# Mutating a helical minibinder against 3-oxoadipate–succinyl-CoA transferase subunit B

How can a binder cover greasy side chains without stranding the polar groups beside them? Burying hydrocarbon is generally favorable, but charges and hydrogen-bonding groups need new partners when they lose water. This site on bacterial 3-oxoadipate–succinyl-CoA transferase subunit B poses that problem, mixing leucines and methionine with histidine, charged residues and glycine-containing loops.

Target sequence: MSDRISAGFTADEIMTVVTARHIADGDTVFIGTGLPMVAAYLAKATHAPGVALMFESGVLDPRPRSIAKAVGDPRLISTARRTSGMLDSLLMLHGGRVDLGVLGCAQIDRFGNVNTTAIGSYQRPSTRLPGSGGANDIASCARRHLIVARHSRRTFVERVDYLTTPGHLTGPGARERAGLPGGGPVGVVTDLCEFGFDPATREMVIATVHPGVTVDDVYAATGFDVGTAPDLHETPPPSAAELDILRTRIDPDGVYLKPNRNR

Starting binder sequence: MTIEERKEKLLEAFYEFDDLFLKFAEKRNPKKSKEAVEAMVQGSRKALKDFVLDTYKTSDDPKLLDVMIEQFEEAIEYLKEELR

Backbone model:
Amino acid sequence: MSDRISAGFTADEIMTVVTARHIADGDTVFIGTGLPMVAAYLAKATHAPGVALMFESGVLDPRPRSIAKAVGDPRLISTARRTSGMLDSLLMLHGGRVDLGVLGCAQIDRFGNVNTTAIGSYQRPSTRLPGSGGANDIASCARRHLIVARHSRRTFVERVDYLTTPGHLTGPGARERAGLPGGGPVGVVTDLCEFGFDPATREMVIATVHPGVTVDDVYAATGFDVGTAPDLHETPPPSAAELDILRTRIDPDGVYLKPNRNR
Amino acid sequence: MTIEERKEKLLEAFYEFDDLFLKFAEKRNPKKSKEAVEAMVQGSRKALKDFVLDTYKTSDDPKLLDVMIEQFEEAIEYLKEELR
């Protein structure tokens, strides 16, 4: 609660910037709406102009013949987009063509295992993929994934109520024994900090704390004991250029990020 | 084609896609057993199958069925190229 640094940015803005920093130029990224989408556009406008984005509505360039036949009928458009989304997602994810998935959560444990209770429109990728949800396929198949979440003891729990989305499961080697092809979660971005995962234990460790946040603030908001990375440091704050792009080009009306009184 | 013929064609296209998709997943995971690969993709294959079967049972719209058939045929063509 004590604030040592006067921050010229909001929690949503630093979460967005940190998420965007995980996107490398040339990556294929599977992304939902909301903050992850804003982060993807920030990355594309800055350091990753060559990023290929896959959204909940399917790929940005759907197969033209099939969609063109459906365009004249609203009932057909919805089904055709869902079918296209399911097929493209299966082929891209299981073809090893997705570098990064960006996921949310309702609960998350020390190994990055996730329970999602959100079945709204922003989770449509999970309902478009065959199976228990798109988040499960992304977490299983993407070369890596990132989790973005509000930080509270209700979310960061000792044990998730229901495992919908695999992290590192029970620890080292567990993903491999379960046959999961992707590398699993590489980080968790919150409004307080960024977590990494310890390579020896596969447990969350605090990698950075955002300006004005202490490690004790993170402990208080986390429902399990969590360690720190050897190189624990302050999260590099958003640059003036990043903030300008976010506030004037990407989300000028504050639709996706909490309002910061943009005029 | 009749609606029943369209429904049959859609189901045949799904099963052809599903078989090719499993082979594609096996090709992409050469260090895993066939059993391990099948377990890995089982949930996604089942969800697609359930979606197709629900459409088969509940749709009488020939335009919808034709669009879905074409979508599966395009995916099959892609998979055949990848498996060549």

Every structure here, like every gain, loss or tie, is computed rather than measured. Each design mutates the working design, the best version so far of this 84-residue, three-helix binder.

## Design 1: Q71F

Problem: What follows when binder Gln71, in helix 3, becomes phenylalanine?

Solution: Q71F is predicted to bind worse and is dropped. Gln71 lies against target Ser66, Ala80 and Thr83 and hydrogen-bonds to the Ala80 backbone. The ring may be too bulky here, but the mutant cannot be placed reliably, so the cause is uncertain.

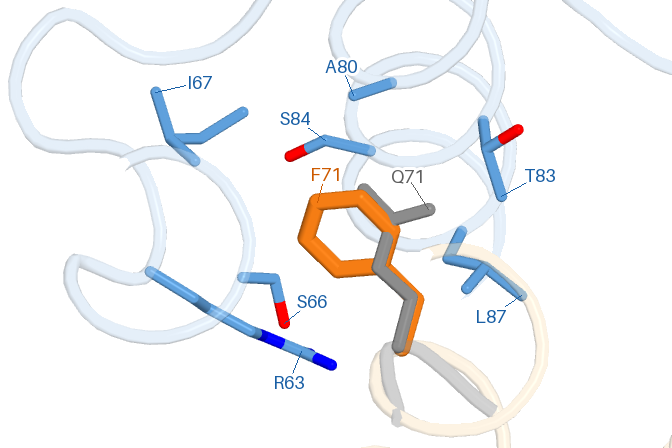
Q71F overlaid on the earlier pose near target Ser66, Ala80 and Thr83, with the old side chain gray, the new one orange and target residues blue. Throughout, dashed lines are the polar contacts of just the one model drawn; the description keeps to bonds found in a majority of the models.

## Design 2: R28Y and F72Y

Problem: How do tyrosines fare at binder positions 28 (helix 1) and 72 (helix 3)?

Solution: Predicted affinity decreases, so the starting design stays. Arg28 hydrogen-bonds to the backbone of target Gly95, while Phe72 touches target Leu87. Either interaction could suffer, but without a dependable model of the mutant complex, neither mutation can be singled out.

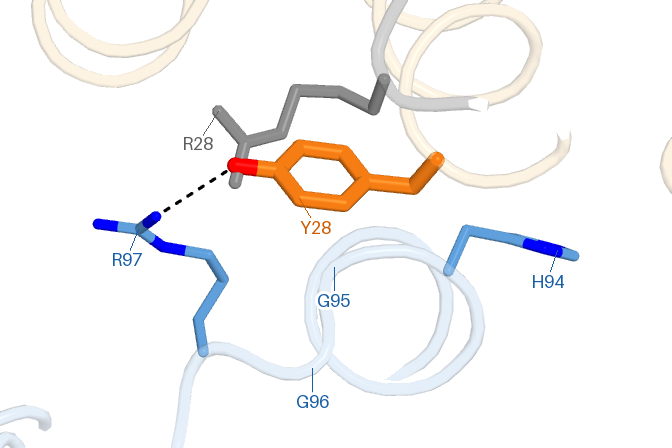
R28Y beside target His94, Gly95, Gly96 and Arg97.

## Design 3: A25V

Problem: What does enlarging binder Ala25 to valine do in helix 1?

Solution: A25V is predicted to be beneficial and enters the working design. Alanine has no lasting contact, whereas valine reaches target His94. Its added methyl groups probably help cover the imidazole ring, outweighing helix 3 contacts lost with target Ser66 and Lys69.

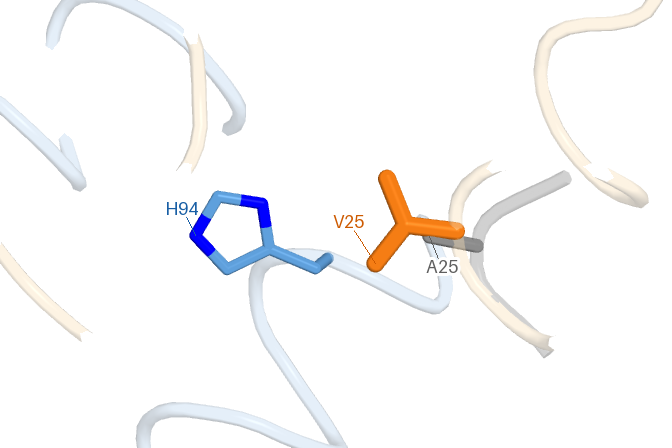
A25V beside target His94.

## Design 4: V41T and S44L

Problem: In binder helix 2, Val41 becomes threonine and Ser44 becomes leucine. What is the net effect?

Solution: The pair is superior by the score and is carried forward. Thr41 retains valine's contact with target His94. Ser44 only hydrogen-bonds to target Asp137; Leu44 has a backbone hydrogen bond to that residue and nestles against it and target Ser89, Leu90 and Gly134. Filling this space plausibly explains the gain, although neither mutation is tested alone.

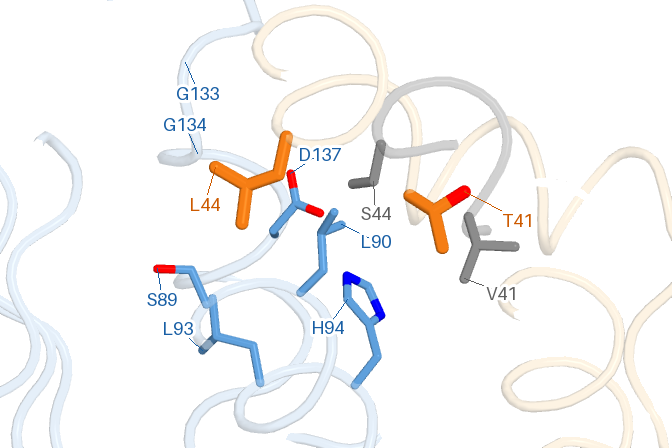
S44L and V41T among target Ser89, Leu90, His94, Gly134 and Asp137.

## Design 5: F24W, A47I and F51H

Problem: How does the binder respond to Trp24 in helix 1 together with Ile47 and His51 in helix 2?

Solution: Predicted affinity increases, and the working design takes all three. Phe24 touches only target Gly95, but the larger indole also covers target Leu91 and His94. Ala47 grazes target Met86, while isoleucine rests against both Met86 and Glu56. His51 preserves phenylalanine's contacts with target Arg82, Thr83 and Met86, adding a hydrogen bond to Thr83. Broader coverage and the polar pairing may both contribute.

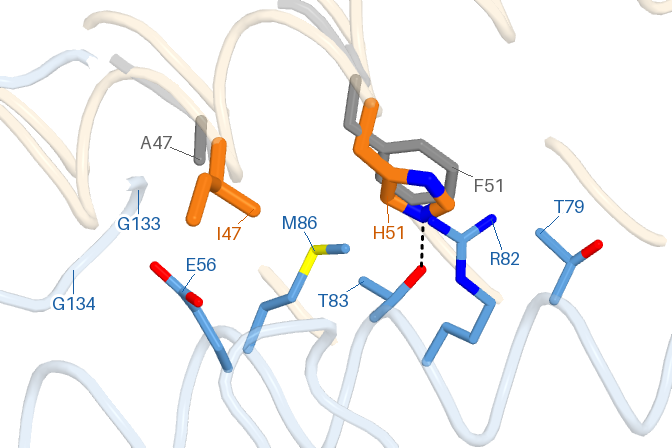
F51H and A47I near target Glu56, Arg82, Thr83 and Met86.

## Design 6: F17M

Problem: What happens when flexible methionine replaces binder Phe17 in helix 1?

Solution: F17M is predicted to be neutral, and Phe17 stays. Methionine keeps target Leu87 and Leu90 but loses Leu91. Nearby contacts shift, with binder Leu48 trading target Leu90 for Leu87, which suggests that this greasy patch can accommodate another nonpolar shape.

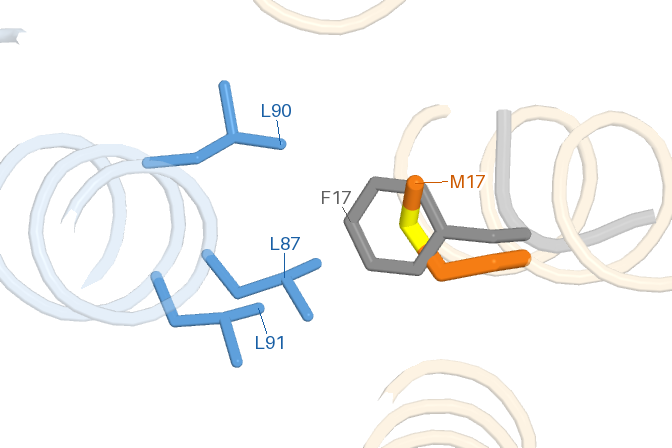
F17M with target Leu87, Leu90 and Leu91.

## Design 7: F21L, N29D and L44K

Problem: The binder receives Leu21 in helix 1, Asp29 in the following loop and Lys44 in helix 2. How does it fare?

Solution: It is far less likely to bind, by the model, and is discarded. Phe21 spans target Leu90, Leu91 and His94, whereas leucine reaches only Leu90. Position 29 hardly engages the target in either form. Lys44 adds contacts with target Phe30, Leu93 and Ile138, but this brings a charge among nonpolar groups. Both that mismatch and the missing ring could be costly.

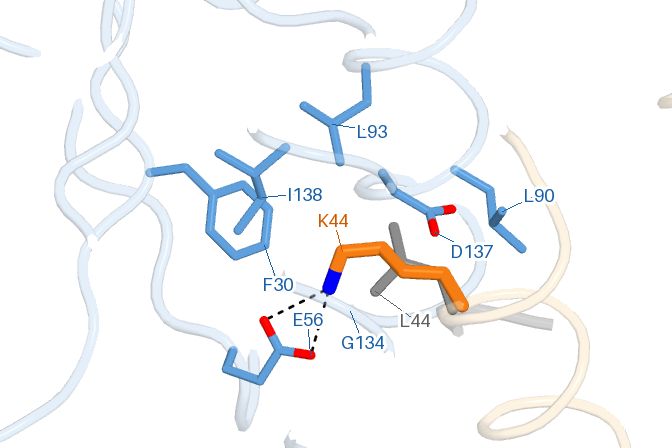
L44K among target Phe30, Leu90, Leu93, Asp137 and Ile138.

## Design 8: F21Y

Problem: What does adding a hydroxyl to binder Phe21 do?

Solution: Predicted affinity decreases sharply, so Phe21 is retained. Tyrosine still meets target Leu90, Leu91 and His94, and even hydrogen-bonds to the Leu90 backbone. Elsewhere, binder Ala39 loses its backbone hydrogen bond to target Asn136, and binder Met40 trades target Cys141 for His94. Accommodating the hydroxyl may disturb helix 2, although these changes do not clearly explain so large a loss.

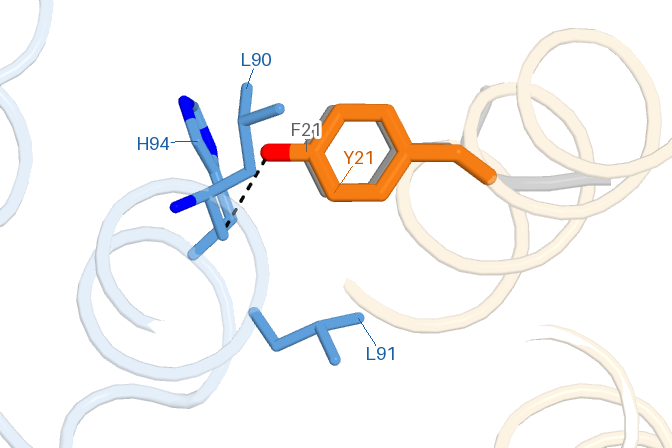
F21Y against target Leu90, Leu91 and His94.

## Design 9: K32L

Problem: What comes of replacing Lys32 with leucine in the binder's first loop?

Solution: K32L is predicted to bind better and joins the working design. Lysine hydrogen-bonds to the backbones of target Ala178 and Gly179; leucine merely keeps the packing against Gly179. No new contact accounts for the gain. Perhaps restraining and partly dehydrating a long, charged side chain costs more than those bonds return.

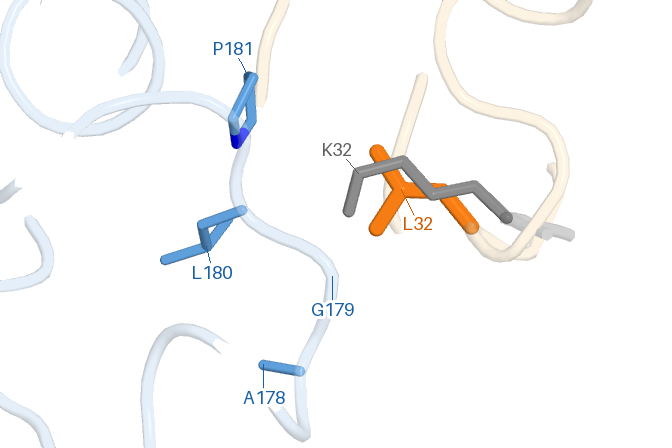
K32L beside target Ala178, Gly179, Leu180 and Pro181.

## Design 10: L32T and I47V

Problem: How do two smaller binder residues, Thr32 in the loop and Val47 in helix 2, compare?

Solution: They roughly tie with the working design by the score and are not adopted. Thr32 keeps leucine's contact with target Gly179 and adds a hydrogen bond to its backbone. Val47 holds target Met86 but gives up Glu56 and Gly133. New backbone hydrogen bonds from binder Met40 and Gly43 to target His94 and Asp137, respectively, may offset that loss.

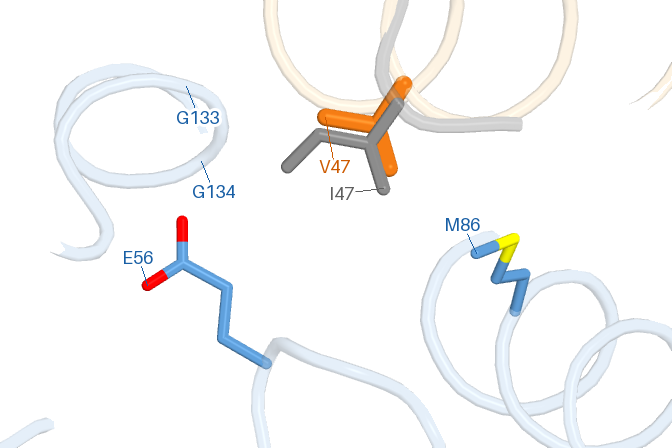
I47V near target Glu56, Met86, Gly133 and Gly134.

## Design 11: N29R, L32V and F72A

Problem: What results from combining Arg29 and Val32 in the binder's loop with Ala72 in helix 3?

Solution: Predicted affinity is essentially unchanged, and the working design stands. Where Asn29 only skims the surface, arginine touches target Pro181 and hydrogen-bonds to the backbone of target His94. Val32 still meets target Gly179, while Ala72 nearly loses target Leu87. Gains and losses may cancel, or each may be small.

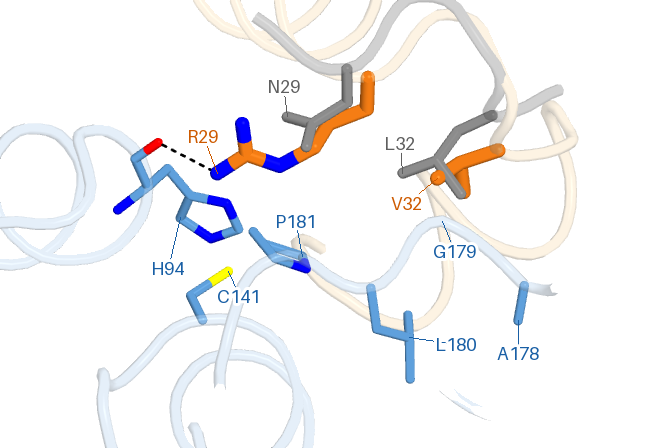
N29R and L32V near target His94, Gly179 and Pro181.

## Design 12: T55S

Problem: What is the effect of removing a methyl group from binder Thr55 in helix 2?

Solution: T55S is predicted to bind about equally well and is not kept. Threonine just brushes target Thr79, and serine has no persistent contact, so there is probably little to lose.

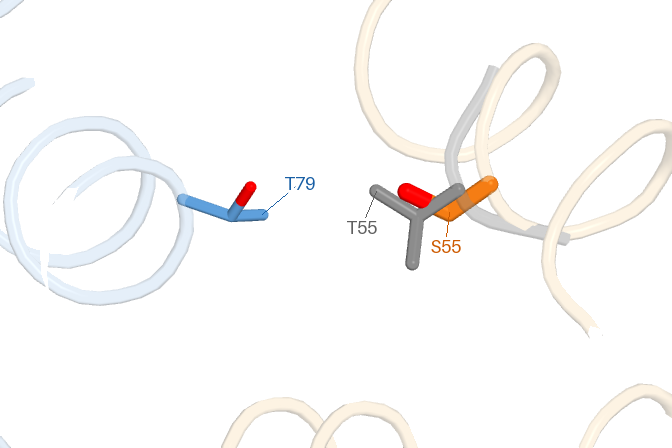
T55S beside target Thr79.

## Design 13: Q71P

Problem: How does the design fare with proline replacing binder Gln71 in helix 3?

Solution: The mutation is predicted to be neutral, leaving Gln71 in place. Proline forfeits the hydrogen bond to target Ala80, keeps target Thr83 and adds Ser84. Although proline often strains helices, a new salt bridge between binder Asp61 and target Arg75 may compensate. Glutamine's bond appears dispensable, which points toward bulk as the trouble with Q71F.

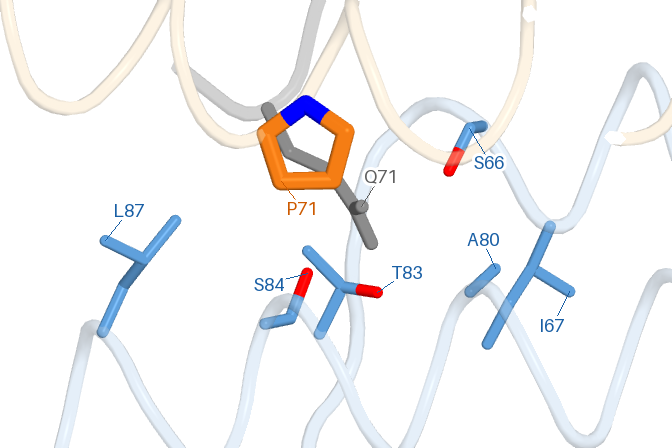
Q71P near target Ala80, Thr83 and Ser84.

## Design 14: W24I and H51T

Problem: What happens when beta-branched residues replace binder Trp24 (helix 1) and His51 (helix 2)?

Solution: This design is greatly inferior by the score and is rejected. Ile24 loses tryptophan's hold on target Leu91, His94 and Gly95, and binder Arg28 also releases Gly95. Thr51 hydrogen-bonds to target Arg82 but gives up histidine's packing and its bond to target Thr83. Both replacements seem too short, though their shares of the loss are unknown.

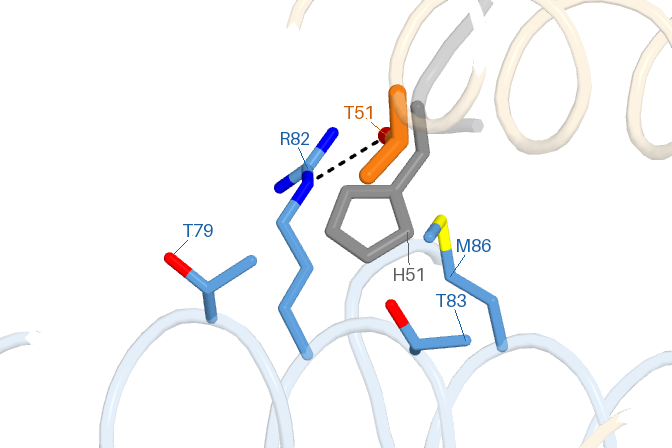
H51T with target Thr79, Arg82, Thr83 and Met86.

## Design 15: I47E

Problem: What does a negative charge do at binder position 47 in helix 2?

Solution: By the model, I47E is about as likely to bind, so Ile47 remains. Isoleucine sits against target Glu56, Met86 and Gly133, while glutamate only grazes Met86, Gly133 and Gly134. The carboxylate may stay in water, and isoleucine's contacts apparently contribute little.

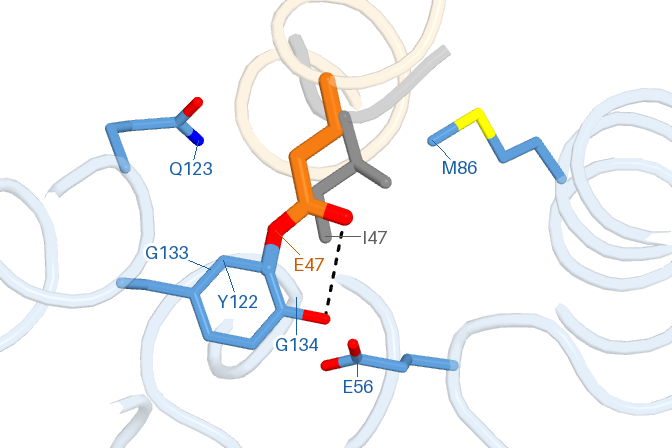
I47E near target Glu56, Met86, Gly133 and Gly134.

## Design 16: F21Y and G43A

Problem: How does binder Tyr21 behave when Gly43, in helix 2, also becomes alanine?

Solution: The combination is predicted to be strongly deleterious and is set aside. Tyr21 again keeps phenylalanine's partners and bonds to the backbone of target Leu90. Ala43 presses on target Gly133, which glycine scarcely reaches, while binder Leu44 and Ile47 lose target Phe30 and Glu56, respectively. Given its earlier result alone, F21Y is the likelier cause.

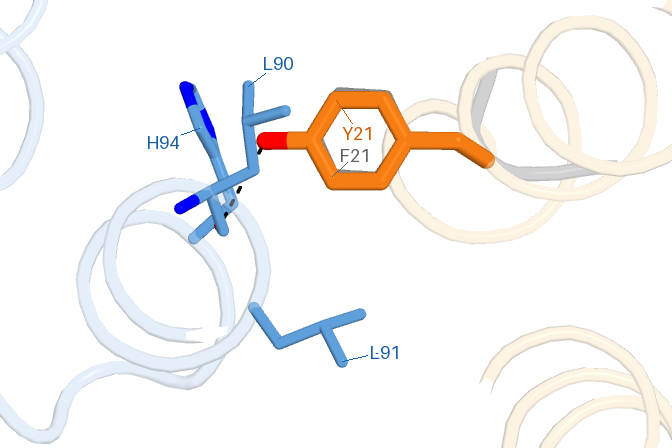
F21Y with target Leu90, Leu91 and His94.

## Design 17: L44I, L48Y and V67I

Problem: What follows from Ile44 and Tyr48 in binder helix 2, plus Ile67 in helix 3?

Solution: The mutant is predicted to bind much worse, and the working design is unchanged. Ile44 keeps leucine's contacts except target Glu56. Tyr48 retains target Met86 but exchanges Leu90 for Leu87, and binder Ile47 loses Met86. Ile67 reaches target Lys69 and Ala70, whereas valine makes only glancing contacts. Altered branching or the bulky phenol may unsettle helix 2, but the mutations cannot be separated.

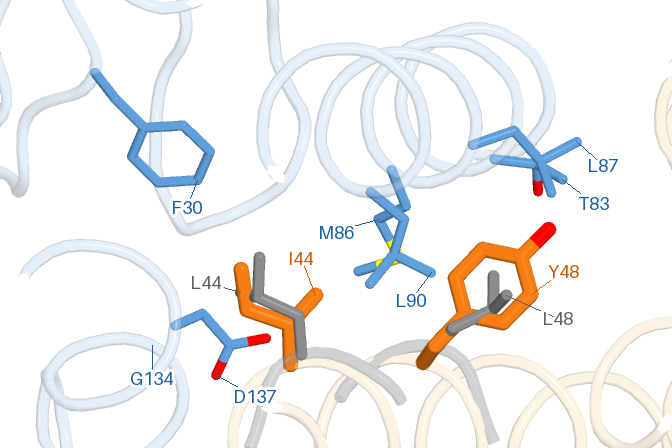
L44I and L48Y among target Phe30, Met86, Leu87, Leu90 and Asp137.

## The final design

The best overall is Design 9, which carries F24W, A25V, K32L, V41T, S44L, A47I and F51H. It is predicted to bind far better than the start, with a confidently modelled interface.

Final sequence: MTIEERKEKLLEAFYEFDDLFLKWVEKRNPKLSKEAVEAMTQGLRKILKDHVLDTYKTSDDPKLLDVMIEQFEEAIEYLKEELR

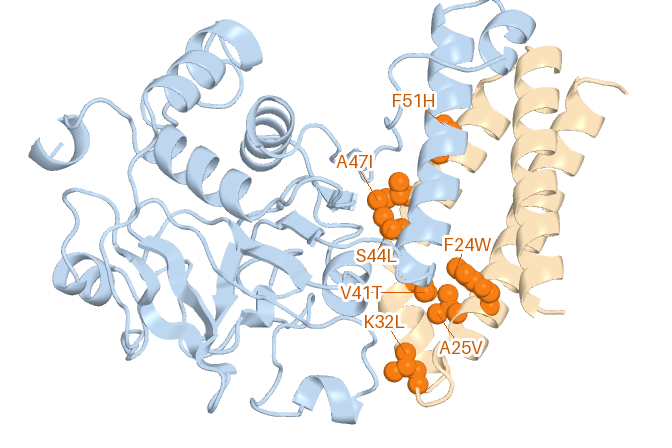
The final complex, with the target pale blue, the binder pale orange and side chains that differ from the start as orange spheres.

## What this target wants from a binder

The predictions favor nonpolar cover over target Met86, Leu87, Leu90, Leu91 and His94. Binder helix 1 supplies Phe21, Trp24 and Val25, with phenylalanine or methionine at position 17. Helix 2 supplies Leu44 between target Leu90 and Asp137, Leu48 over target Met86, and His51, a ring that can hydrogen-bond to target Thr83. Support for binder positions 24, 44, 48 and 51 comes only from combined mutations. At binder position 32, an uncharged residue is favored beside target Gly179, while positions 47 and 55 tolerate the substitutions tried.

The predictions argue against tyrosine at binder position 21 and phenylalanine at 71. More tentatively, they disfavor charge at 44, tyrosine at 48 and smaller replacements for the rings at 21, 24 and 51. Fit appears to matter most here, since an added hydrogen bond can accompany a large predicted loss and a surrendered one a predicted gain.